Designing an antibody against a YdhG-like protein

The target was a YdhG-like domain-containing protein from Bacilli, possibly a single domain of it. Its site spanned strands, loops and helices, mixing hydrophobic side chains with acidic ones.

Target sequence: MTYQQKTLPTKVDPKEHIEALDVSKTKKEDGLKLLKIFTEETGEEPVMWGPSIIGYGIYEYTTTSGIEGVWPMTGFSIQKARFSLYLKFDKKISQQFLDRIGKYKAGVSCVYVNKLADIDEEVLREFIREGYQYMQSHFKTIDRL

Starting antibody Fv: VH: EVQLVESGGGLVQPGGSLRLSCAASGFTIDRKYMSWVRQAPGKGLEWVATISNFDSDKYYLDSVKGRFTISRDSSKNTLYLQMNSLRAEDTAVYYCAPRQQMRFKYWGQGTLVTVSS VL: DIQMTQSPSSLSASVGDRVTITCKASQNVLFLLAWYQQKPGKAPKTLIYLAIILKTGVPSRFSGSGSGTDFTLTISSLQPEDFATYFCLQTKNSHGTFGQGTKVEIK

Folding the sequences together gives this model.
């Protein structure tokens, strides 16, 4: 049988996950605020994927080697130094928001932010909302047999 | 507070036609996967049709292909099922439901279609 | 097509019993399975999605397990309000396939 993807949904409650993290109080407060913001702007329930990813929505993918899987459309994770925001949608769309959002670093698959105070909350909300709509419009949530 | 309200059901003779409507409020159906699911009296649930986030991608249960057409009017936030050449086995309650996060996330109350002589 | 075989088709149990309902898929559906509860005259409601995720507001006595082809819904301590028909749904493909349903009756 085809091999199973390593990062899977878990039953862990995202709020309890954030509250249990070994990070600063400020990081936890920012994390809970991100949870609220992502939940509100996507209209989805958050689901923990693996040990750290708080994901929203689901899309299907096929790797270049032909392996099929599913993955959250957007979300975030929390590290001691920074947040990883999974907001790299279409390059043109994402860059329009990143130009206005504040202090960040771009990763291969995500946007790094040290703290929420470094970015504009209303720009973040717009980015999440528009990015999630882009993912829903351009990725199938169900696939052909 | 999402609401889905199905309408257009009723009694129809075999070979007849009906158009079902599903008016949505509290969420936008445009560019969303939307489905019709039916349930014959005393029977289980059966998927009927899906319109994808692209209006051109439509999928049907084999037994209704060529007879049923799913569509939407995004300006009215309403999903439709045009049912032609109706048969007795199409008798069911028809539900409208979005497919999100790999499930039918919200359901309407259904509308009854009865096909009999 | 992916076929879902649900068992048992019906069962009777007492309040407080542990109830187990199974679904078997004709081919691998990964973890793309949902469980629904339906009471007479009502639309179905989601209990569990992604095989294991309890929908917000659903009592913790409900749980889901399994992946691939074999899936289980468990009610750890049956309550009178759990009288209903239960359905599984696979969503790996565009057709989406329900199991035949399991009617749970309270003695």
């Amino acid at each position: 049988m085809t091999y199973q993807q390593k990062t899977l949904p878990t039953k862990v409650d995202p709020k309890e996950h954030i509250e249990a993290l070994d990070v600063s109080k400020t990081k936890k407060e920012d994390g809970l605020k991100l949870l609220k913001i992502f939940t509100e702007e996507t209209g989805e329930e958050p689901v923990m994927w693996g040990p750290s990813i708080i994901g929203y929505g689901i899309y299907e993918y096929t790797t270049t080697s032909g392996i099929e899987g599913v993955w959250p459309m957007t979300g975030f994770s929390i590290q001691k130094a920074r947040f990883s925001l999974y907001l790299k949608f279409d390059k043109k769309i994402s860059q329009q928001f990143l130009d206005r959002i504040g202090k960040y670093k771009a990763g291969v698959s995500c946007v790094y932010v040290n703290k929420l105070a470094d970015i504009d909350e209303e720009v973040l909300r717009e980015f999440i909302r528009e990015g999630y709509q882009y993912m829903q419009s351009h990725f199938k949530t169900i696939d052909r047999l | 507070e999402v609401q889905l309200v199905e309408s257009g059901g009723g009694l129809v003779q075999p070979g007849g036609s009906l158009r079902l409507s599903c008016a949505a409020s509290g969420f936008t159906i445009d560019r969303k996967y939307m489905s019709w699911v039916r349930q014959a009296p005393g029977k289980g649930l059966e998927w009927v049709a899906t319109i994808s986030n692209f209006d051109s991608d439509k999928y049907y249960l084999d037994s209704v292909k060529g007879r049923f057409t799913i569509s939407r009017d995004s300006s009215k936030n309403t999903l439709y099922l045009q049912m032609n050449s109706l048969r007795a086995e199409d008798t069911a309650v028809y539900y409208c439901a979005p497919r999100q996060q790999m499930r039918f996330k919200y359901w309407g109350q259904g509308t009854l279609v009865t096909v009999s002589s | 097509d992916i076929q879902m075989t649900q068992s048992p088709s019906s069962l009777s149990a007492s309040v407080g019993d542990r109830v187990t309902i199974t679904c078997k898929a004709s081919q691998n559906v990964l973890f793309l399975l949902a469980w629904y509860q339906q009471k007479p005259g009502k639309a179905p409601k989601t209990l569990i999605y992604l095989a294991i995720i309890l929908k917000t507001g659903v009592p913790s006595r409900f749980s889901g397990s399994g992946s691939g082809t074999d899936f289980t819904l468990t009610i750890s301590s049956l309550q009178p309000e759990d009288f209903a028909t239960y359905f599984c749904l696979q969503t790996k493909n565009s057709h989406g396939t329900f199991g035949q349903g399991t009617k749970v009756e309270i003695k």

All structures and binding effects here were computed, not measured. H: and L: mark the antibody's heavy and light chains, each numbered sequentially, and unprefixed residues belong to the target. Each variant was built on and compared with the incumbent, the best design so far.

The first variant changed H:Gln101, which lay against Glu44 and Ile58, to Thr, and L:Leu30, which had no steady contact, to Phe. It came out ahead in the prediction and became the incumbent. In a shifted pose, H:Thr101 hydrogen-bonded to Glu44 and Tyr132, while L:Phe30 covered Glu60, Glu68, Gly69 and Val70. Both the hydroxyl and the broad ring plausibly helped.

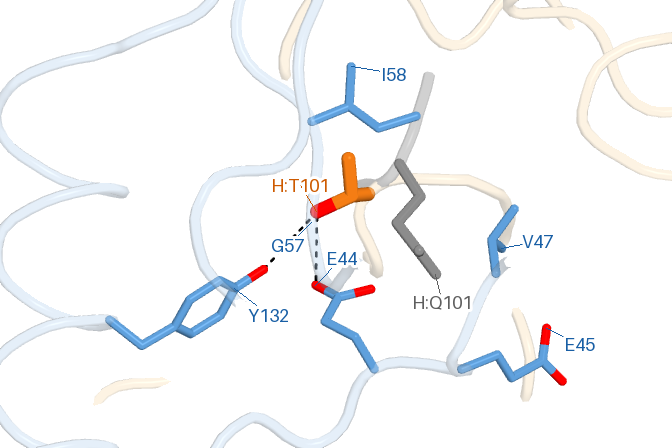
H:Gln101 to Thr near Glu44, Ile58 and Tyr132, with the old side chain gray, the new one orange and target residues blue. These views use one predicted model apiece and draw its polar contacts as dashes; a bond that most other predictions lack is treated as absent in the text.

Next came H:Arg31 to Ser, H:Phe54 to Trp and L:Leu50 to Ile. The arginine had paired with Glu130, the phenylalanine had touched Gln133, and the leucine had met Pro9, Val47 and Ile58. The combination was predicted to be damaging. H:Trp54 still touched Gln133, but H:Ser31 lost contact and L:Ile50 kept only Pro9, so a missing salt bridge and thinner packing were likely costs.

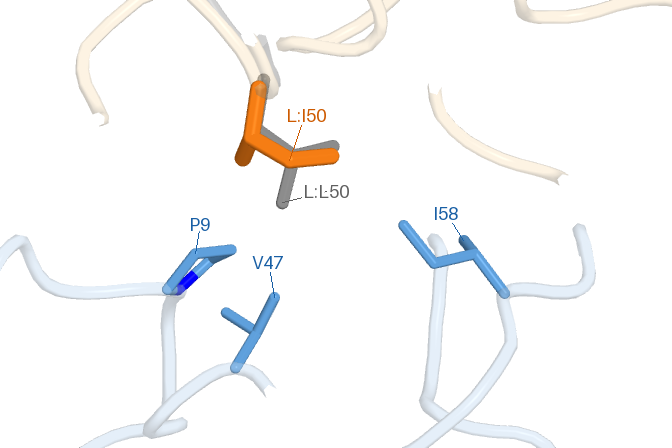
L:Leu50 to Ile beside Pro9, Val47 and Ile58.

L:Tyr49 to Gly and L:Ser94 to Lys replaced a framework residue that grazed Glu45 and Val47 and a loop residue that grazed Asp143. This variant came out behind in the prediction. Neither replacement held a steady contact, and heavy-chain hydrogen bonds to Gln133 disappeared, suggesting an indirect effect.

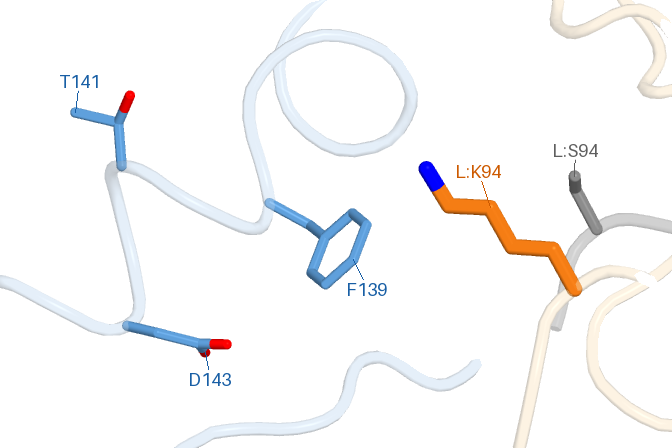
L:Ser94 to Lys near Phe139, Thr141 and Asp143.

H:Asn53, hydrogen-bonded to Gln133, was then changed to Ser, while L:Phe30 went back to Leu from its place across Glu60, Glu68, Gly69 and Val70. The prediction put the pair behind. H:Ser53 only brushed Gln136, and L:Leu30 hardly reached Val70. This supported a role for the ring, although the lost hydrogen bond could also have mattered.

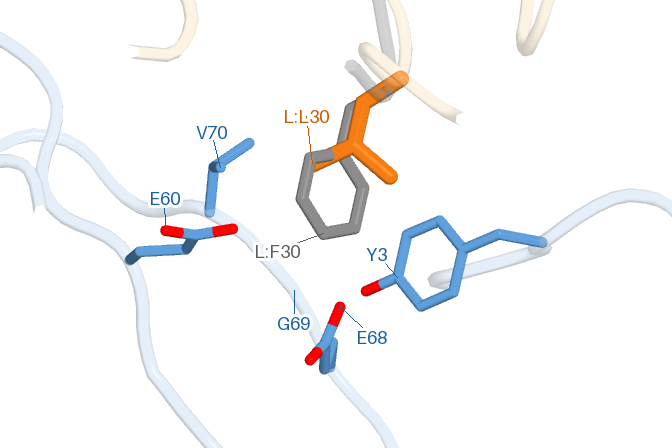
L:Phe30 to Leu beside Glu60, Glu68, Gly69 and Val70.

Another variant combined H:Thr101 to Met, L:Tyr49 to Pro and L:Ile53 to Gly. These residues had respectively bonded to Glu44 and Tyr132, grazed Glu45 and Val47, and rested on Val47. The set was predicted to be severely damaging, and its placement was too uncertain to assign contacts. Losing the hydroxyl or disturbing the light-chain backbone with proline and glycine might have been responsible.

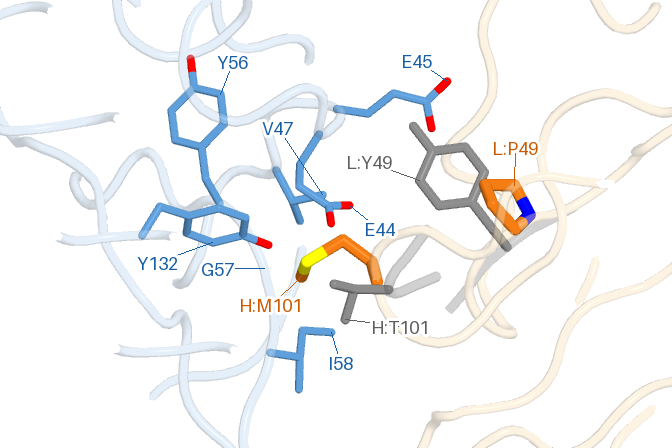
H:Thr101 to Met and L:Tyr49 to Pro near Glu44, Glu45 and Val47, with the variant laid onto the earlier pose.

L:Phe31 to Trp and L:Leu32 to Phe enlarged two neighbors, the first nestled among Leu8, Pro9, Trp49 and Val70, the second against Ile58. They came out far behind in the prediction. L:Phe32 added Val70, but L:Trp31 lost Trp49, and H:Thr101 lost its backbone hydrogen bond to Glu44. The larger rings probably fitted this hydrophobic patch poorly.

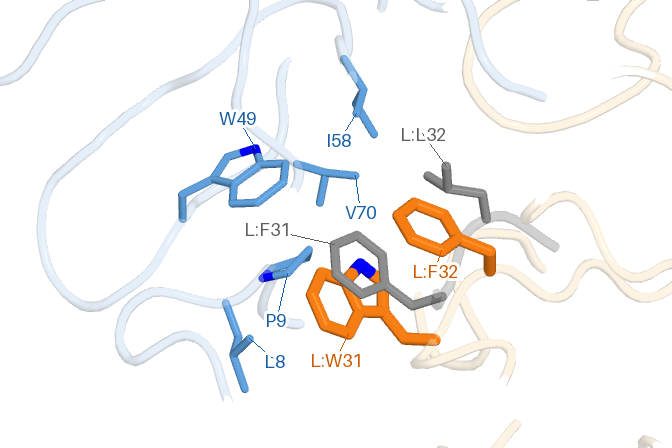
L:Phe31 to Trp and L:Leu32 to Phe among Leu8, Pro9, Trp49, Ile58 and Val70.

H:Asn53 to Ser and H:Phe54 to Arg altered two contacts with Gln133, and L:Tyr49 to Arg altered the slight contact with Glu45 and Val47. Together they were predicted to be damaging. L:Arg49 formed a salt bridge with Glu45, but the pose shifted and both new heavy-chain residues only skimmed the target. The added charge pair apparently could not offset the looser fit.

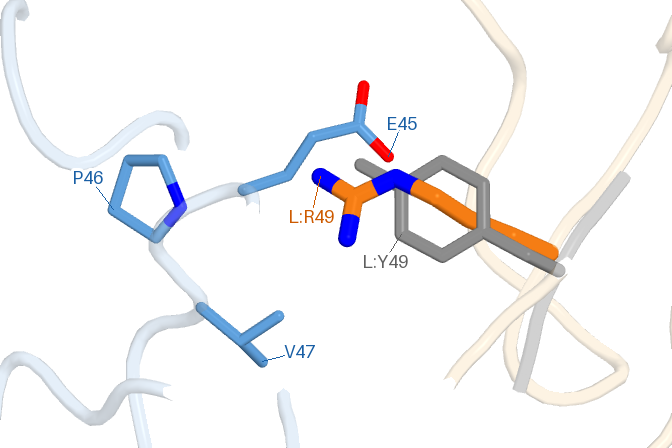
L:Tyr49 to Arg beside Glu45, Pro46 and Val47.

H:Tyr59 to His and L:Leu32 to Tyr changed residues lying against Asp143 and Ile58, respectively. In the prediction this variant fell far behind, with no reliable pose. Contacts therefore offered no explanation, though both variants with a ring at L:32 had fared badly.

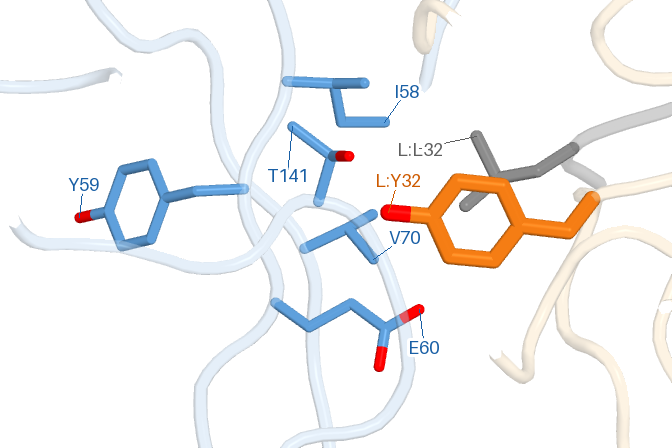
L:Leu32 to Tyr near Ile58, Glu60 and Val70.

H:Tyr33 to Asn, H:Ser52 to Arg and L:Ser94 to Leu followed. The tyrosine had touched Gln136, H:Ser52 had no steady partner, and L:Ser94 had grazed Asp143. Predicted to be advantageous, all three were carried forward. H:Asn33 hydrogen-bonded to Asp143, while H:Arg52 and L:Leu94 lightly touched the target's C-terminal end. Elsewhere H:Lys32 bonded to the Gly43 backbone and H:Arg31 left Glu130. The new hydrogen bonds may have helped, but no mutation was isolated.

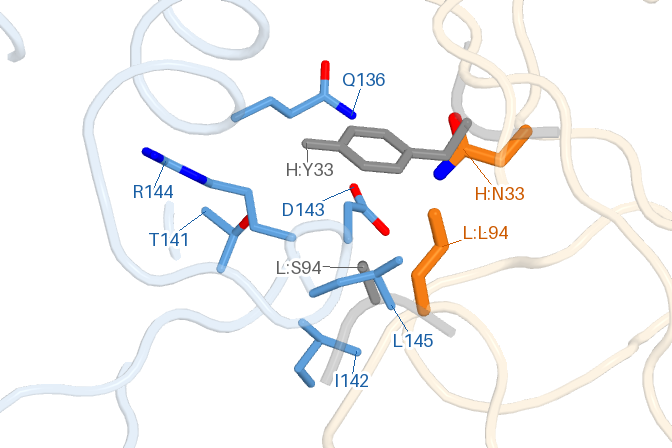
L:Ser94 to Leu and H:Tyr33 to Asn near Gln136, Ile142, Asp143 and Leu145.

The next mutations were H:Gln100 to Arg, L:Lys92 to Leu and L:Leu94 to Asn. The old residues had respectively bonded to the Gly43 backbone, leaned on Glu60, and brushed Ile142, Asp143 and Leu145. The result was predicted to be strongly damaging. H:Arg100 kept its bond and L:Asn94 bonded to the Leu145 backbone, but L:Leu92 met Ile142 instead of Glu60, which L:Phe30 also lost. Removing a positive charge beside that glutamate was one plausible cost.

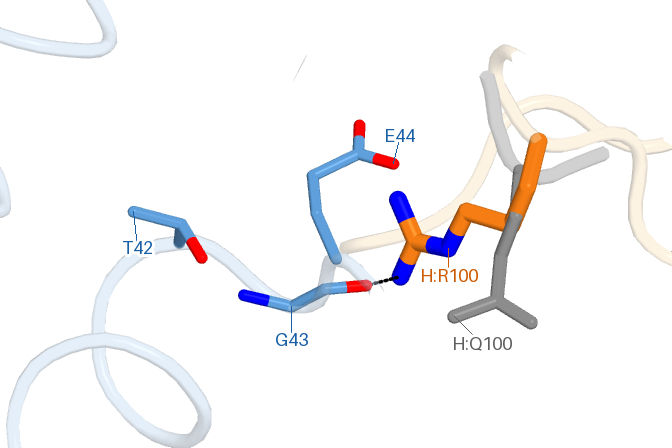
H:Gln100 to Arg beside Thr42, Gly43 and Glu44.

H:Arg31 to Tyr, H:Phe54 to Lys and L:Leu94 to Tyr were then combined. The arginine had engaged Glu41 and the Glu40 backbone, though near the like-charged Arg129; the phenylalanine had covered Gln133, Gln136 and Ser137; and the leucine had brushed the C-terminal end. The prediction left this variant far behind. All three replacements made only marginal contact, so the heavy chain had probably loosened its hold on the helices.

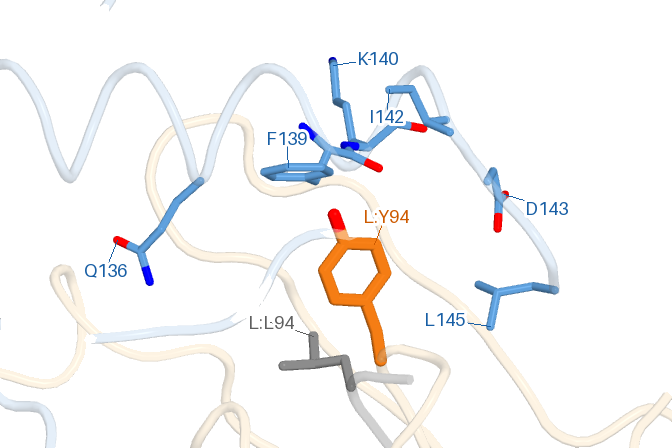
L:Leu94 to Tyr near Ile142, Asp143 and Leu145.

In the light chain, L:Leu50 to Phe, L:Ile52 to Val and L:His95 to Tyr changed a contact with Pro9 and Val47, a contact with Lys11, and a residue with no steady partner. The trio was predicted to be highly damaging. L:Val52 lost Lys11, yet L:Phe50 added Ile58 and L:Tyr95 reached Leu145. These contacts did not explain so large a drop.

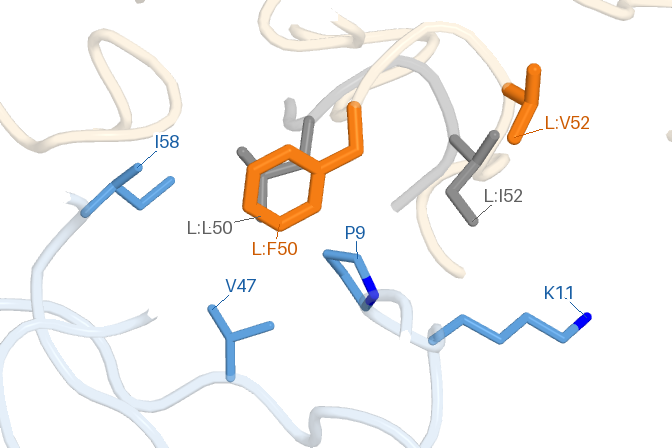
L:Leu50 to Phe and L:Ile52 to Val near Pro9, Lys11, Val47 and Ile58.

H:Met102, resting on Val47 and Ile58, was changed to Arg, as was L:Lys92, resting on Glu60. This pair came out ahead in the prediction and became the incumbent. H:Arg102 stayed against Ile58 and hydrogen-bonded to its backbone, while L:Arg92 formed salt bridges with Glu60 and Glu68 and touched Leu145. Arginine's long reach and multiple hydrogen-bond donors probably suited these sites, even though H:Asn33 lost its bond to Asp143.

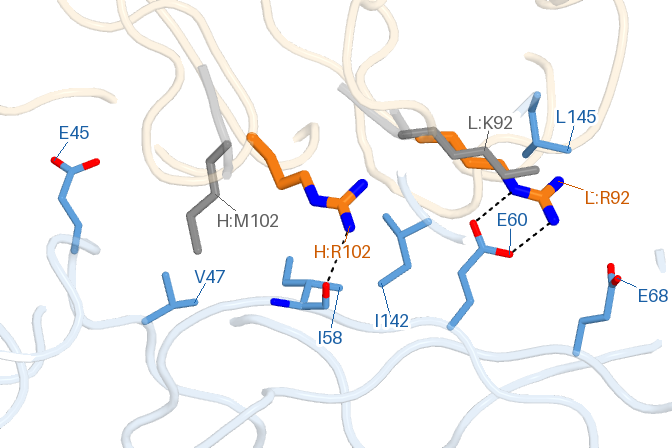
L:Lys92 to Arg and H:Met102 to Arg near Ile58, Glu60, Glu68 and Leu145.

H:Thr101 to Val, H:Arg103 to Ser and L:Ile52 to Val came next. The threonine had bonded to Glu44 and the Glu45 backbone, the arginine had paired with Glu45, and the isoleucine had touched Thr10 and Lys11. Their replacement was predicted to be damaging. H:Val101 kept only its backbone bond to Glu44 and packing against Glu45, H:Ser103 lost contact, and L:Val52 retained just Lys11. Fewer polar partners for the glutamates likely contributed.

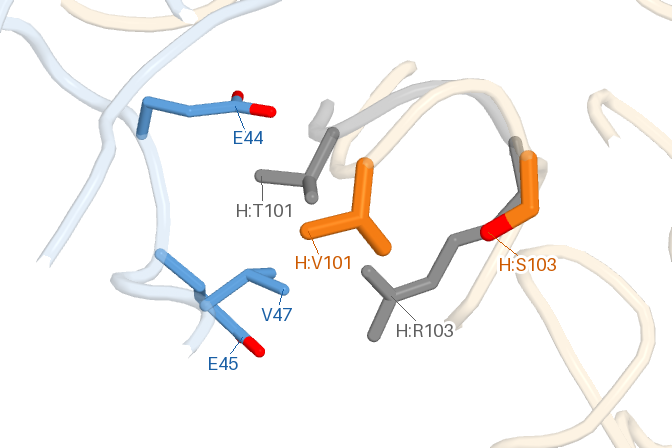
H:Thr101 to Val and H:Arg103 to Ser beside Glu44, Glu45 and Val47.

H:Arg102 to Lys and L:Phe31 to Tyr were conservative mutations of the residue bonded to the Ile58 backbone and the ring among Leu8, Pro9, Trp49 and Val70. The variant came out behind in the prediction. H:Lys102 touched Ile58 without the hydrogen bond, and L:Tyr31 kept only Leu8. The added hydroxyl may have been hard to accommodate in that greasy patch.

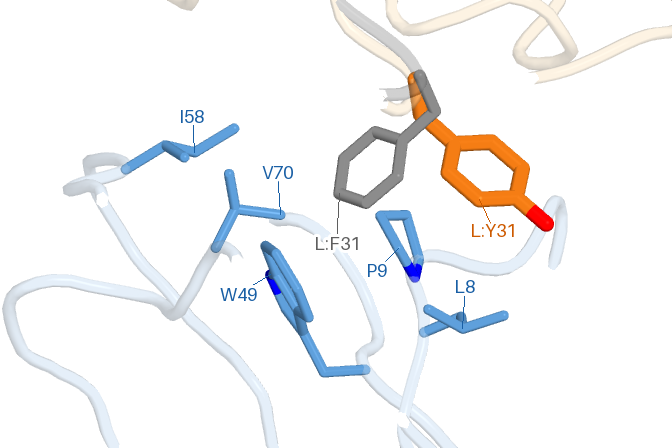
L:Phe31 to Tyr among Leu8, Pro9, Trp49 and Val70.

H:Thr101 to Ser, L:Ile52 to Asp and L:His95 to Pro altered the contacts with Glu44 and Glu45, those with Thr10 and Lys11, and a residue that held none. Heavy damage was predicted. The pose shifted, leaving H:Ser101 just within reach of Glu45, L:Asp52 against Lys11 and L:Pro95 without a partner. A hydroxyl alone may not have sufficed at H:101, though the other mutations could have caused the shift.

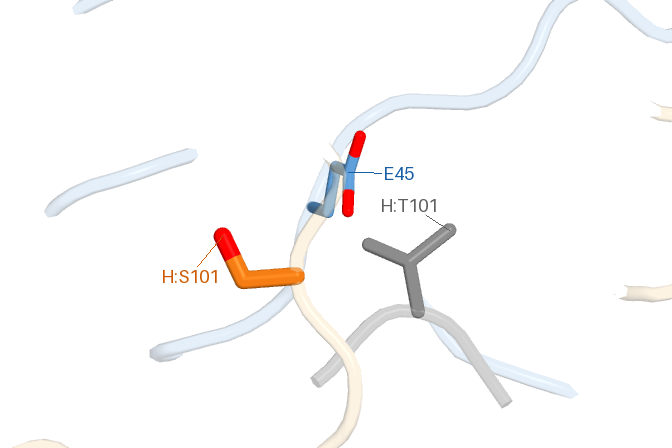
H:Thr101 to Ser beside Glu45, with the old binder laid onto the new pose.

L:Phe31 to Asn, L:Leu32 to Met and L:Ile53 to Glu replaced residues lying respectively on the patch around Trp49, on Ile58 and on Val47. This variant came out far behind in the prediction. In a shifted pose, L:Met32 kept Ile58, L:Asn31 touched Leu8 and bonded to the Pro9 backbone, and L:Glu53 paired with Lys11. These polar gains apparently could not replace the lost hydrophobic packing.

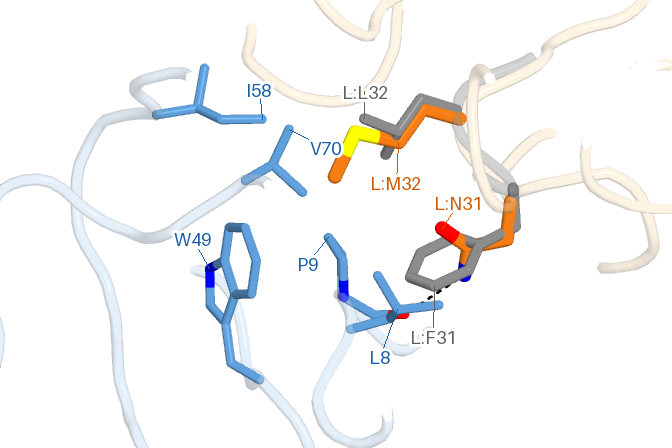
L:Phe31 to Asn and L:Leu32 to Met near Pro9, Trp49 and Ile58, with the old binder laid onto the new pose.

The best design overall carried H:Tyr33 to Asn, H:Ser52 to Arg, H:Gln101 to Thr, H:Met102 to Arg, L:Leu30 to Phe, L:Lys92 to Arg and L:Ser94 to Leu. It came out far ahead of the start in the prediction, with a confidently modelled interface.

Final sequence: VH: EVQLVESGGGLVQPGGSLRLSCAASGFTIDRKNMSWVRQAPGKGLEWVATIRNFDSDKYYLDSVKGRFTISRDSSKNTLYLQMNSLRAEDTAVYYCAPRQTRRFKYWGQGTLVTVSS VL: DIQMTQSPSSLSASVGDRVTITCKASQNVFFLLAWYQQKPGKAPKTLIYLAIILKTGVPSRFSGSGSGTDFTLTISSLQPEDFATYFCLQTRNLHGTFGQGTKVEIK

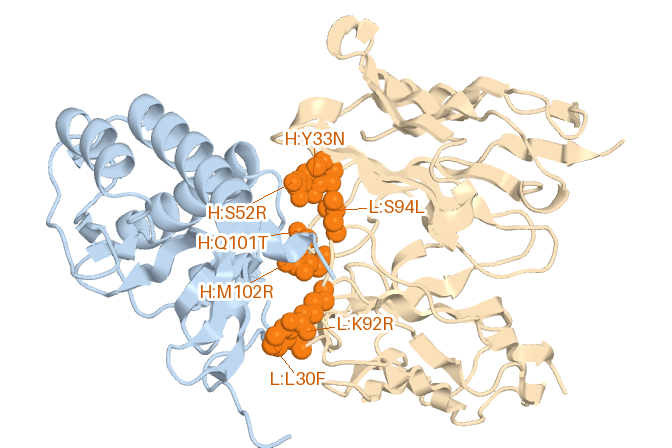
The whole final complex, with the target pale blue, the binder pale orange and side chains that differ from the start as orange spheres.

The predictions favored a closely fitted hydrophobic light chain: Phe at L:30 across Gly69 and Val70, Phe at L:31 against Leu8, Pro9 and Trp49, Leu at L:32 and L:50 on Ile58, and Ile at L:52 and L:53 on Lys11 and Val47, respectively. Around that patch they favored hydrogen-bond donors and positive charge: Thr at H:101 for Glu44, Arg at H:102 for the Ile58 backbone, H:Arg103 and H:Lys105 for Glu45, and Arg at L:92 for Glu60 and Glu68. H:Arg31 and H:Phe54 held the helices, and H:Arg52 paired with Asp143.

Because mutations always came in groups, these preferences remained inferences. The predictions argued against larger rings at L:31, L:32 and L:50, polar replacements at L:31, swapping H:Thr101 for Met, Val or Ser, and trading established packing for a single new salt bridge.